# Designing a minibinder for the phosphohistidine phosphatase SixA

Target, SixA: MQLIIMRHGEAGRHSLDHERELTEVGRKQAANVAEKIAQSDSKPSVIWCSPYIRARQTAAIVGDILGVPVKEKSFITPDDDPGRCLDALLENKESPLMLVSHMPLVGSLTTLLSDGHRNGMPFMTAQAVVLDMPVVGPDCATLKTQFLP

Starting binder: SIRESIYNIMKNNGFKDRDEFLFYYFDDYFPRYAERNGLDVDSDSSLEKFLELIKEIWEEVEAER

A model of the two together, with the target as the first chain:
């Protein structure tokens, strides 16, 4: 399967972290990355997003531009174990799949799938990484390309 | 904990300096730090407390190398 892992766009401040919303810059970042994906061989058929507002807003912008549905998933919030997401990917039948989530999870999930460890890697806001996953499991994915905002 | 999460990221990755860590991680950590400690996310004192935490963790990681 093919998996696109995307960090939400730049977000503003709020007293409650899960209520933080995208800035105008963050919205432009999401749109720019979505347009790059639209011009590529890496378009998803479905988007999974974190329930945090900034991830939902990012996914909505991307889904609208790509013409694909968005589904909210509770296991891709910032502090979630990437192993839980791996379990969901093992059961998933939808491909190509996009995830819209947060640091540190996007980084640790990427290294889990591509290198077999949870150490993580840096993502810019709205950055998308494309993994080619002939088998779903630790250290079974190859980083194919990425899209920067 | 946020402290433990930051420690592990710093320990397991080769950041050039604290500024590189903050460039990628500040936005997803500082607001949660402020919320969990009952701090005003818009206050300069909240930011100063977070940056002192980052400095403490960074120095701990460097001392172990």
């Amino acid at each position: 399967m093919q998996l696109i892992i995307m960090r939400h766009g730049e977000a503003g401040r709020h007293s409650l972290d899960h209520e933080r919303e995208l800035t105008e810059v963050g919205r432009k970042q999401a749109a720019n990355v979505a347009e790059k994906i639209a011009q590529s061989d890496s378009k998803p058929s479905v988007i999974w997003c974190s329930p945090y507002i900034r991830a939902r807003q990012t996914a909505a912008i991307v889904g609208d531009i790509l013409g694909v549905p968005v589904k909210e998933k509770s296991f891709i919030t910032p502090d979630d174990d990437p192993g839980r997401c791996l379990d969901a990917l093992l059961e998933n039948k939808e491909s190509p799949l996009m995830l819209v989530s947060h640091m540190p999870l996007v980084g640790s999930l990427t290294t889990l799938l591509s290198d077999g460890h949870r150490n993580g890697m840096p993502f810019m806001t709205a950055q998308a990484v494309v993994l080619d996953m002939p088998v779903v499991g630790p250290d079974c994915a190859t980083l194919k390309t990425q899209f920067l905002p | 904990s946020i402290r433990e999460s930051i420690y592990n990221i710093m320990k397991n990755n080769g950041f050039k300096d604290r500024d590189e860590f903050l460039f990628y991680y500040f936005d997803d950590y500082f607001p949660r730090y402020a919320e969990r400690n009952g701090l005003d996310v818009d206050s300069d004192s909240s930011l100063e407390k977070f940056l002192e935490l980052i400095k403490e963790i960074w120095e701990e990681v460097e001392a172990e190398r």

All structures and outcomes here are computed, not measured by experiment.

## Y24W + D27Q + V41W

Put simply, Y24W + D27Q + V41W is predicted to make the binder stick far less tightly. In the starting design, binder Y24 rests against target P122 and F123, D27 forms a salt bridge with target R20, and the V41 backbone hydrogen-bonds to target R13. The mutant cannot be placed reliably on the target; the added bulk or the lost charge could be responsible.

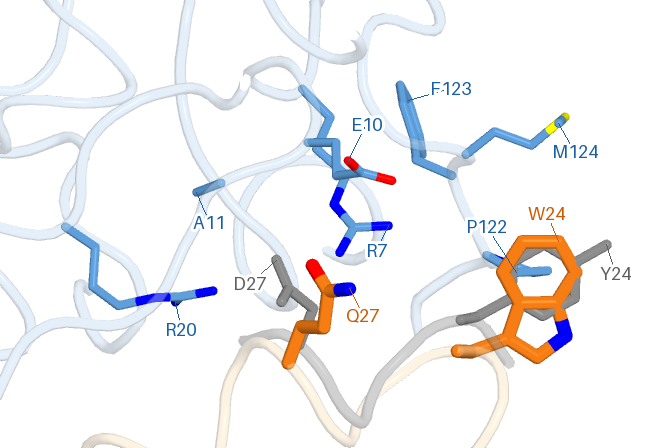
Y24W and D27Q near target R7, R20, P122 and F123, with old side chains gray, new ones orange and target residues blue. The close-ups each come from a single predicted structure, whose polar contacts are dashed; some don't hold up in repeat predictions, and the text doesn't count them.

## Y29F + E35F + D42F

Y29F + E35F + D42F is strongly unfavorable for predicted binding, and no dependable complex emerges. Binder Y29 normally lies against target P104, E35 meets target L16 and hydrogen-bonds to the target D17 backbone, and D42 pairs with target R13. Phenylalanine cannot reproduce those polar contacts.

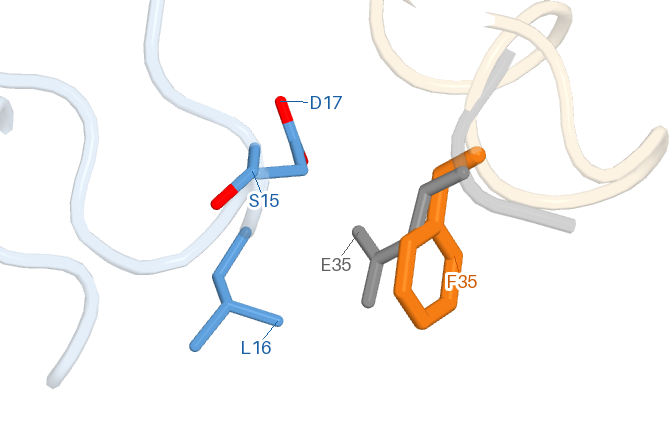
E35F beside target S15, L16 and D17.

## P31V + R32I + E35P

The binder bearing P31V + R32I + E35P falls far short of the best design so far in the predictions, and its position is uncertain. Binder P31 had leaned on target R20, and R32 had formed a salt bridge with target D79. Isoleucine removes that charge, while proline at 35 sacrifices the side-chain hydrogen bond to target D17 and may distort helix 2.

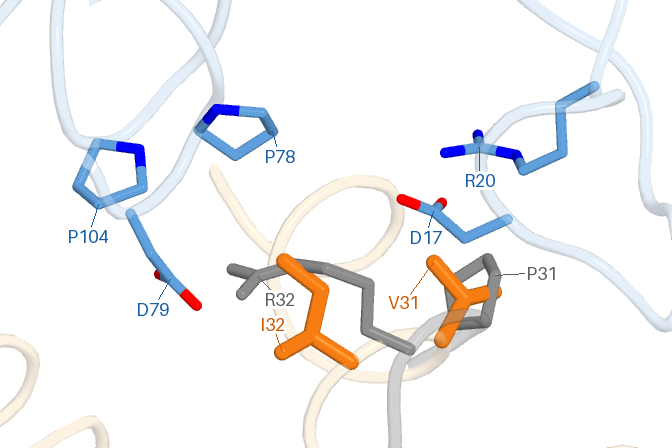
R32I and P31V near target D17, R20, P78 and D79.

## N12R + Y24F + D27E + D28E

Next to the best design so far, N12R + Y24F + D27E + D28E is predicted to bind much worse. Binder R12 stays against target N119, F24 adds target M124, and E27 gains target R7 and A11. However, E28 loses the salt bridge to target R7 and the hydrogen bond to the target M103 backbone. Glutamate may be too long for this site, though the changes are not separated.

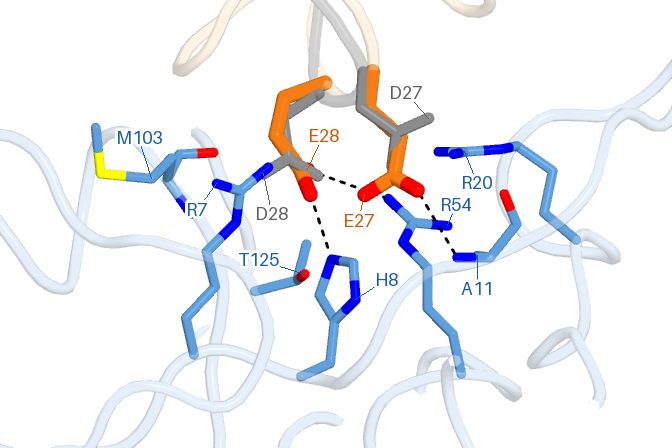
D28E and D27E among target R7, H8, A11, R20, R54 and M103.

## Y25L + F26L + D42G

With Y25L + F26L + D42G in place, the binder is expected to hold the target far more loosely, and its placement is unreliable. Binder Y25 had covered target M103, while F26 only grazed target R13. The leucines offer less surface, and glycine removes the D42 salt bridge to target R13.

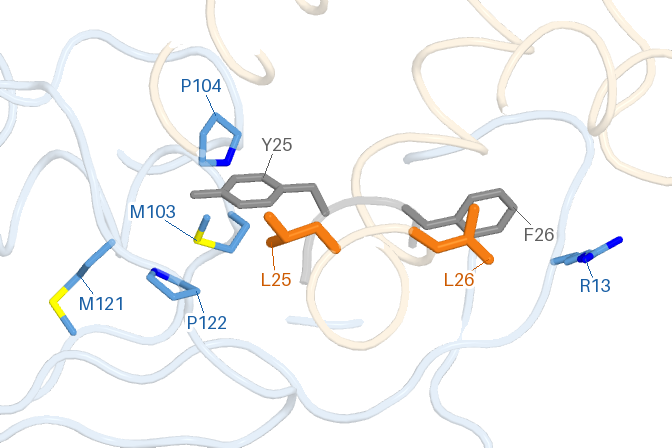
Y25L and F26L near target R13, M103 and P104.

## Y25N + F26D + D28N

For Y25N + F26D + D28N, predicted affinity falls sharply, with no trustworthy bound structure. Binder D28 ordinarily forms salt bridges with target R7 and R54 and hydrogen bonds with target H8 and the M103 backbone. Asparagine is similar in shape but lacks the charge. Two rings of binder helix 2 also become small polar groups, which may cost hydrophobic packing.

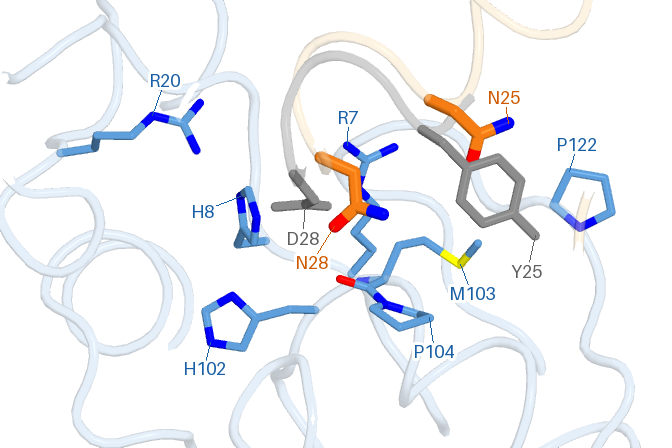
D28N and Y25N near target R7, H8, M103 and P104.

## I9F + Y24L + D28E

In short, I9F + Y24L + D28E makes the predicted grip far weaker and leaves the binding mode unresolved. The mutant enlarges binder I9, which touches target P104, removes the ring beside target P122 and F123, and again lengthens the acid facing target R7 and R54. Any of these could spoil the fit.

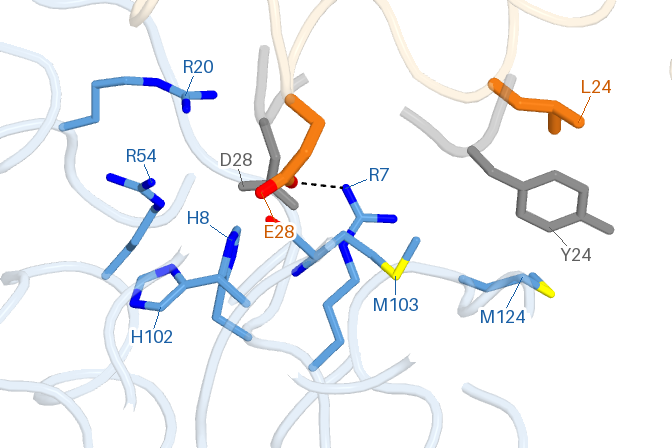
D28E and Y24L near target R7, H8, R54, M103 and M124.

## D27E + D28S + E35M + R36L

The predicted effect of D27E + D28S + E35M + R36L is highly unfavorable, and no credible complex forms. Binder E27 keeps its charge, but S28 cannot form salt bridges with target R7 and R54, nor L36 with target D79. M35 lacks the carboxylate that met the target D17 backbone. These combined losses plausibly explain the result.

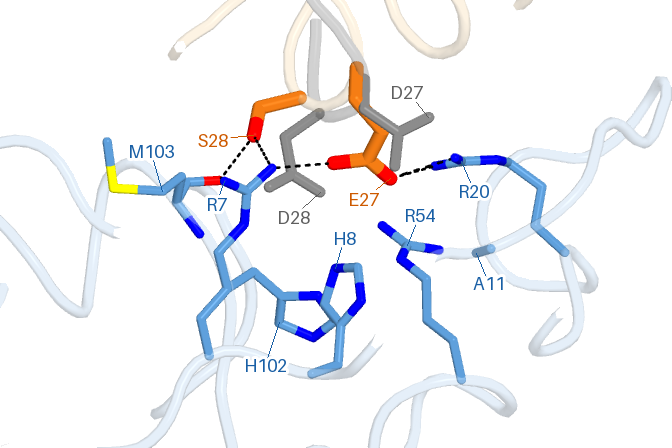
D28S and D27E among target R7, H8, R20, R54 and M103.

## N12H + F30Y + Y33W + L47E

The binder bearing N12H + F30Y + Y33W + L47E is predicted to outperform the starting design, and it becomes the best design so far. Binder position 47 in helix 3 previously made no lasting contact, but as glutamate it forms a salt bridge with target R13. Binder Y30 settles against that arginine, which F30 only brushed. H12 keeps the contact with target N119, and position 33 remains off the interface. Better engagement of target R13 is the likely gain, and all four changes carry forward.

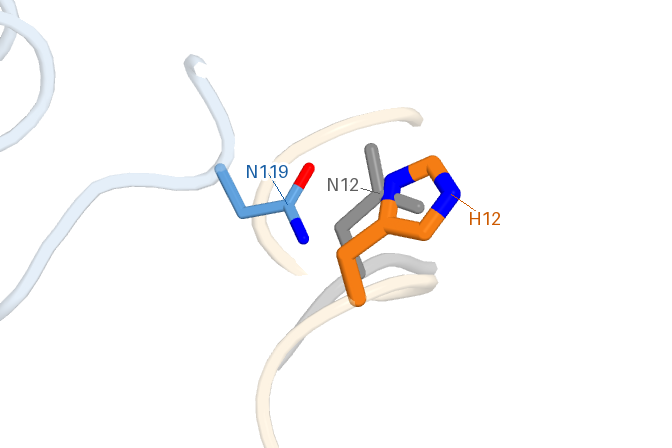
N12H beside target N119.

## D27F + E47L + L51E + L53F

Compared with the best design so far, D27F + E47L + L51E + L53F is computed to bind much worse, in no well-defined position. The mutant removes the binder acid near target R20 and the new salt bridge to target R13. Binder L51 and L53 make no stable target contact, so replacing them may act through the fold.

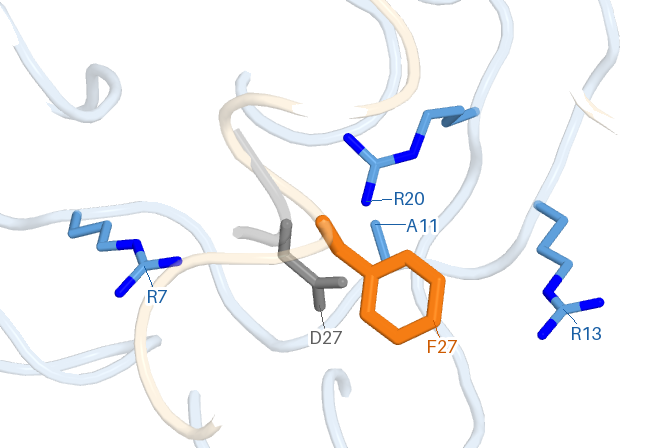
D27F near target R7, A11, R13 and R20.

## F26Y + D28P + E35K

Once F26Y + D28P + E35K is introduced, predicted binding is far looser and the complex is uncertain. Binder position 26 has only marginal contact with target R13, and K35 reverses the charge beside target L16 and D17. Proline at 28 looks most disruptive, since it removes the carboxylate serving target R7, H8 and R54 and may bend helix 2.

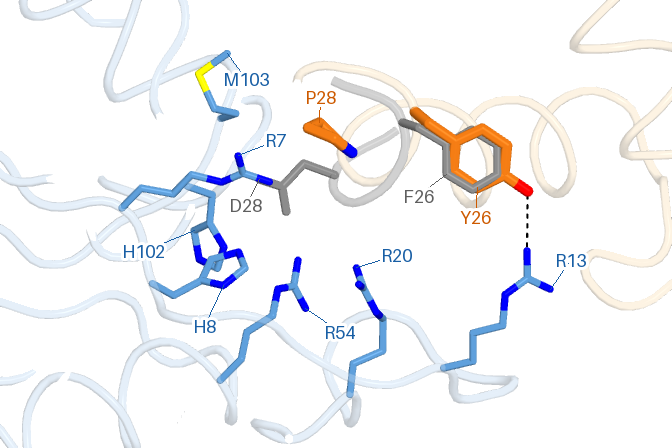
D28P and F26Y near target R7, H8, R13, R54 and M103.

## I9V + D27L + D42E

For I9V + D27L + D42E, expected affinity drops steeply, and the binder finds no convincing position. In the best design so far, binder I9 and D42 only skim the target, and D27 hydrogen-bonds to target R20 through its backbone. These contacts explain little, although leucine may be poorly suited to the charged surroundings of position 27.

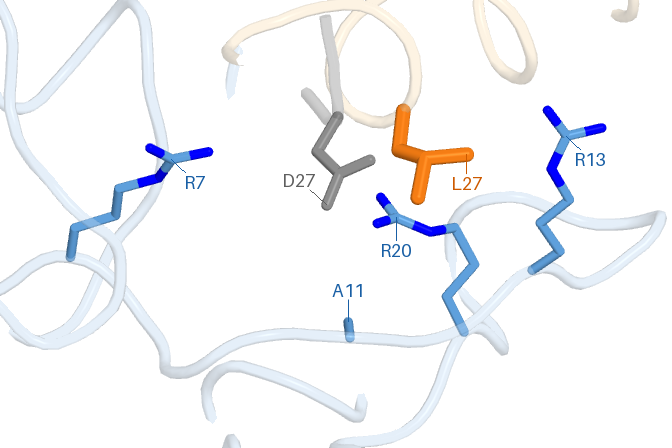
D27L near target R7, A11, R13 and R20.

## D27E + R32M + S46T

Put simply, D27E + R32M + S46T is predicted to make the binder stick more tightly, and all three changes carry forward. Binder E27 retains the backbone hydrogen bond to target R20, restores the salt bridge seen in the starting design, and lies against target A11, hydrogen-bonding to its backbone. Binder M32 gives up the salt bridge to target D79 but nestles against target P78 and D79. Position 46 stays off the interface. The longer acid plausibly helps, although earlier mutants show that it cannot offset every accompanying change.

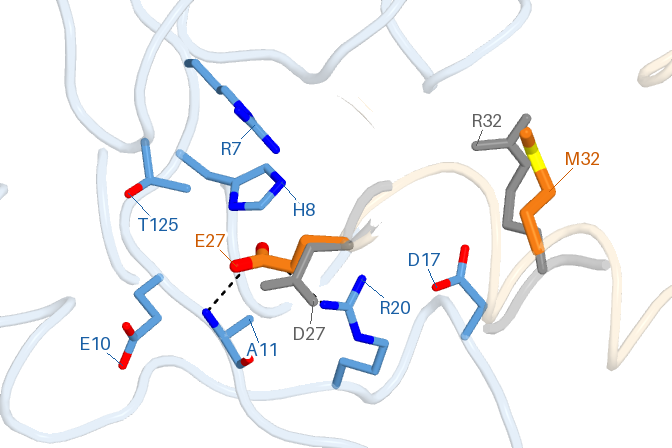
D27E and R32M near target R7, A11, D17 and R20.

## Y24F + E27D + D28E + W33Y

Y24F + E27D + D28E + W33Y is very unfavorable for modelled binding. Binder F24 keeps its contacts and Y33 makes none, but D27 loses target A11 and the R20 salt bridge. Binder E28 retains target R7 and R54 this time, yet again misses the hydrogen bond to the target M103 backbone. Binder Y25 also leaves target P104, and M32 leaves target D79. The order of the two acid lengths appears to matter.

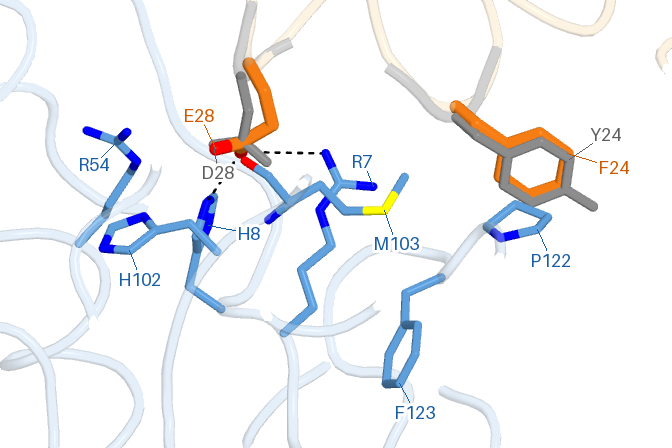
D28E and Y24F near target R7, H8, R54, M103, P122 and F123.

## Y24F + Y29A + V41M + D42L

The binder bearing Y24F + Y29A + V41M + D42L is predicted to trail the best design so far by a wide margin. Binder F24 adds target M124, M41 trades its hydrogen bond with target R13 for contact with target S15 and D17, and L42 lies along target R13 to S15. Binder N13 switches its hydrogen bond from target N119 to G120. A29 no longer reaches target P104, a loss the new contacts may not repay. Every mutant containing Y24F fares poorly, so the missing hydroxyl may also matter.

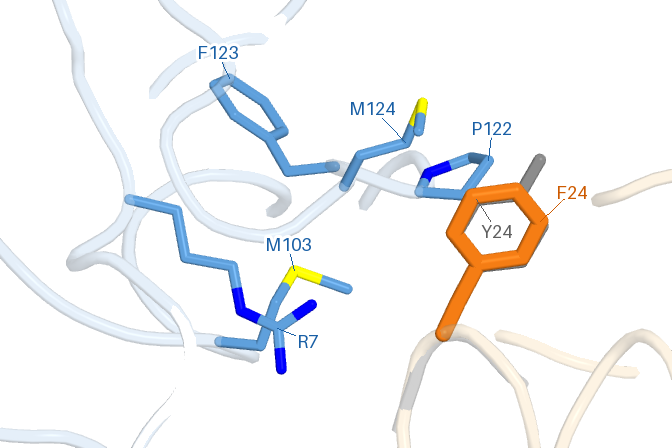
Y24F beside target R7, M103, P122, F123 and M124.

## N13D + F26V + E47Y

Next to the best design so far, N13D + F26V + E47Y has much weaker predicted binding. Binder D13 loses the hydrogen bond to the target N119 backbone, perhaps because aspartate lacks the amide donor, and only brushes target G120 to P122. Binder V26, Y47 and the V41 backbone all lose contact with target R13. Binder D42 regains its salt bridge there, apparently without compensating.

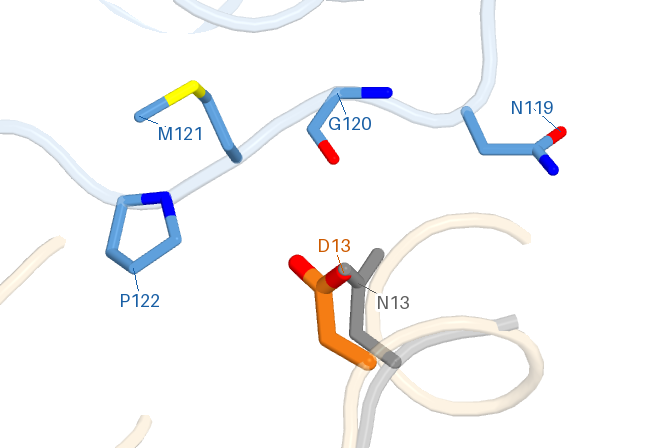
N13D near target N119, G120, M121 and P122.

## The final design

The best design overall carries N12H + D27E + F30Y + R32M + Y33W + S46T + L47E. It is predicted to bind far better than the starting design, with a confidently modelled interface.

Final binder: SIRESIYNIMKHNGFKDRDEFLFYYFEDYYPMWAERNGLDVDSDSTEEKFLELIKEIWEEVEAER

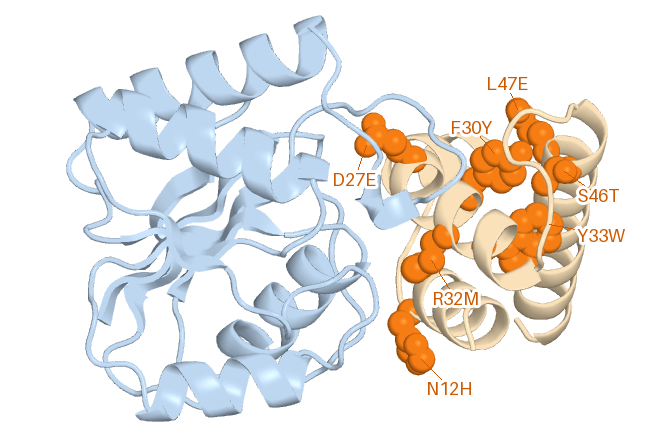
The final complex, with the target pale blue, the binder pale orange and side chains that differ from the start as orange spheres.

## What the predictions favor against SixA

No change is tested alone, so these preferences are inferences. The predictions favor acids facing the target's arginines, chiefly from binder helix 2. Position 28 suits aspartate, which engages target R7, H8, R54 and the M103 backbone; every mutant replacing it does much worse. Position 27 suits the longer glutamate, reaching target A11 and R20, while glutamate at 47 pairs with target R13.

Around these charges, the predictions favor tyrosines at binder 24, 25 and 29 over target P122, F123, M103 and P104, proline at 31 against target R20, and methionine at 32 against target P78 and D79. Binder N13 and E35 supply hydrogen bonds to the target backbone, and R36 pairs with target D79. The models argue against neutralizing the key acids, shrinking the aromatic rings, adding prolines to helix 2, or exchanging polar contacts for hydrophobic bulk.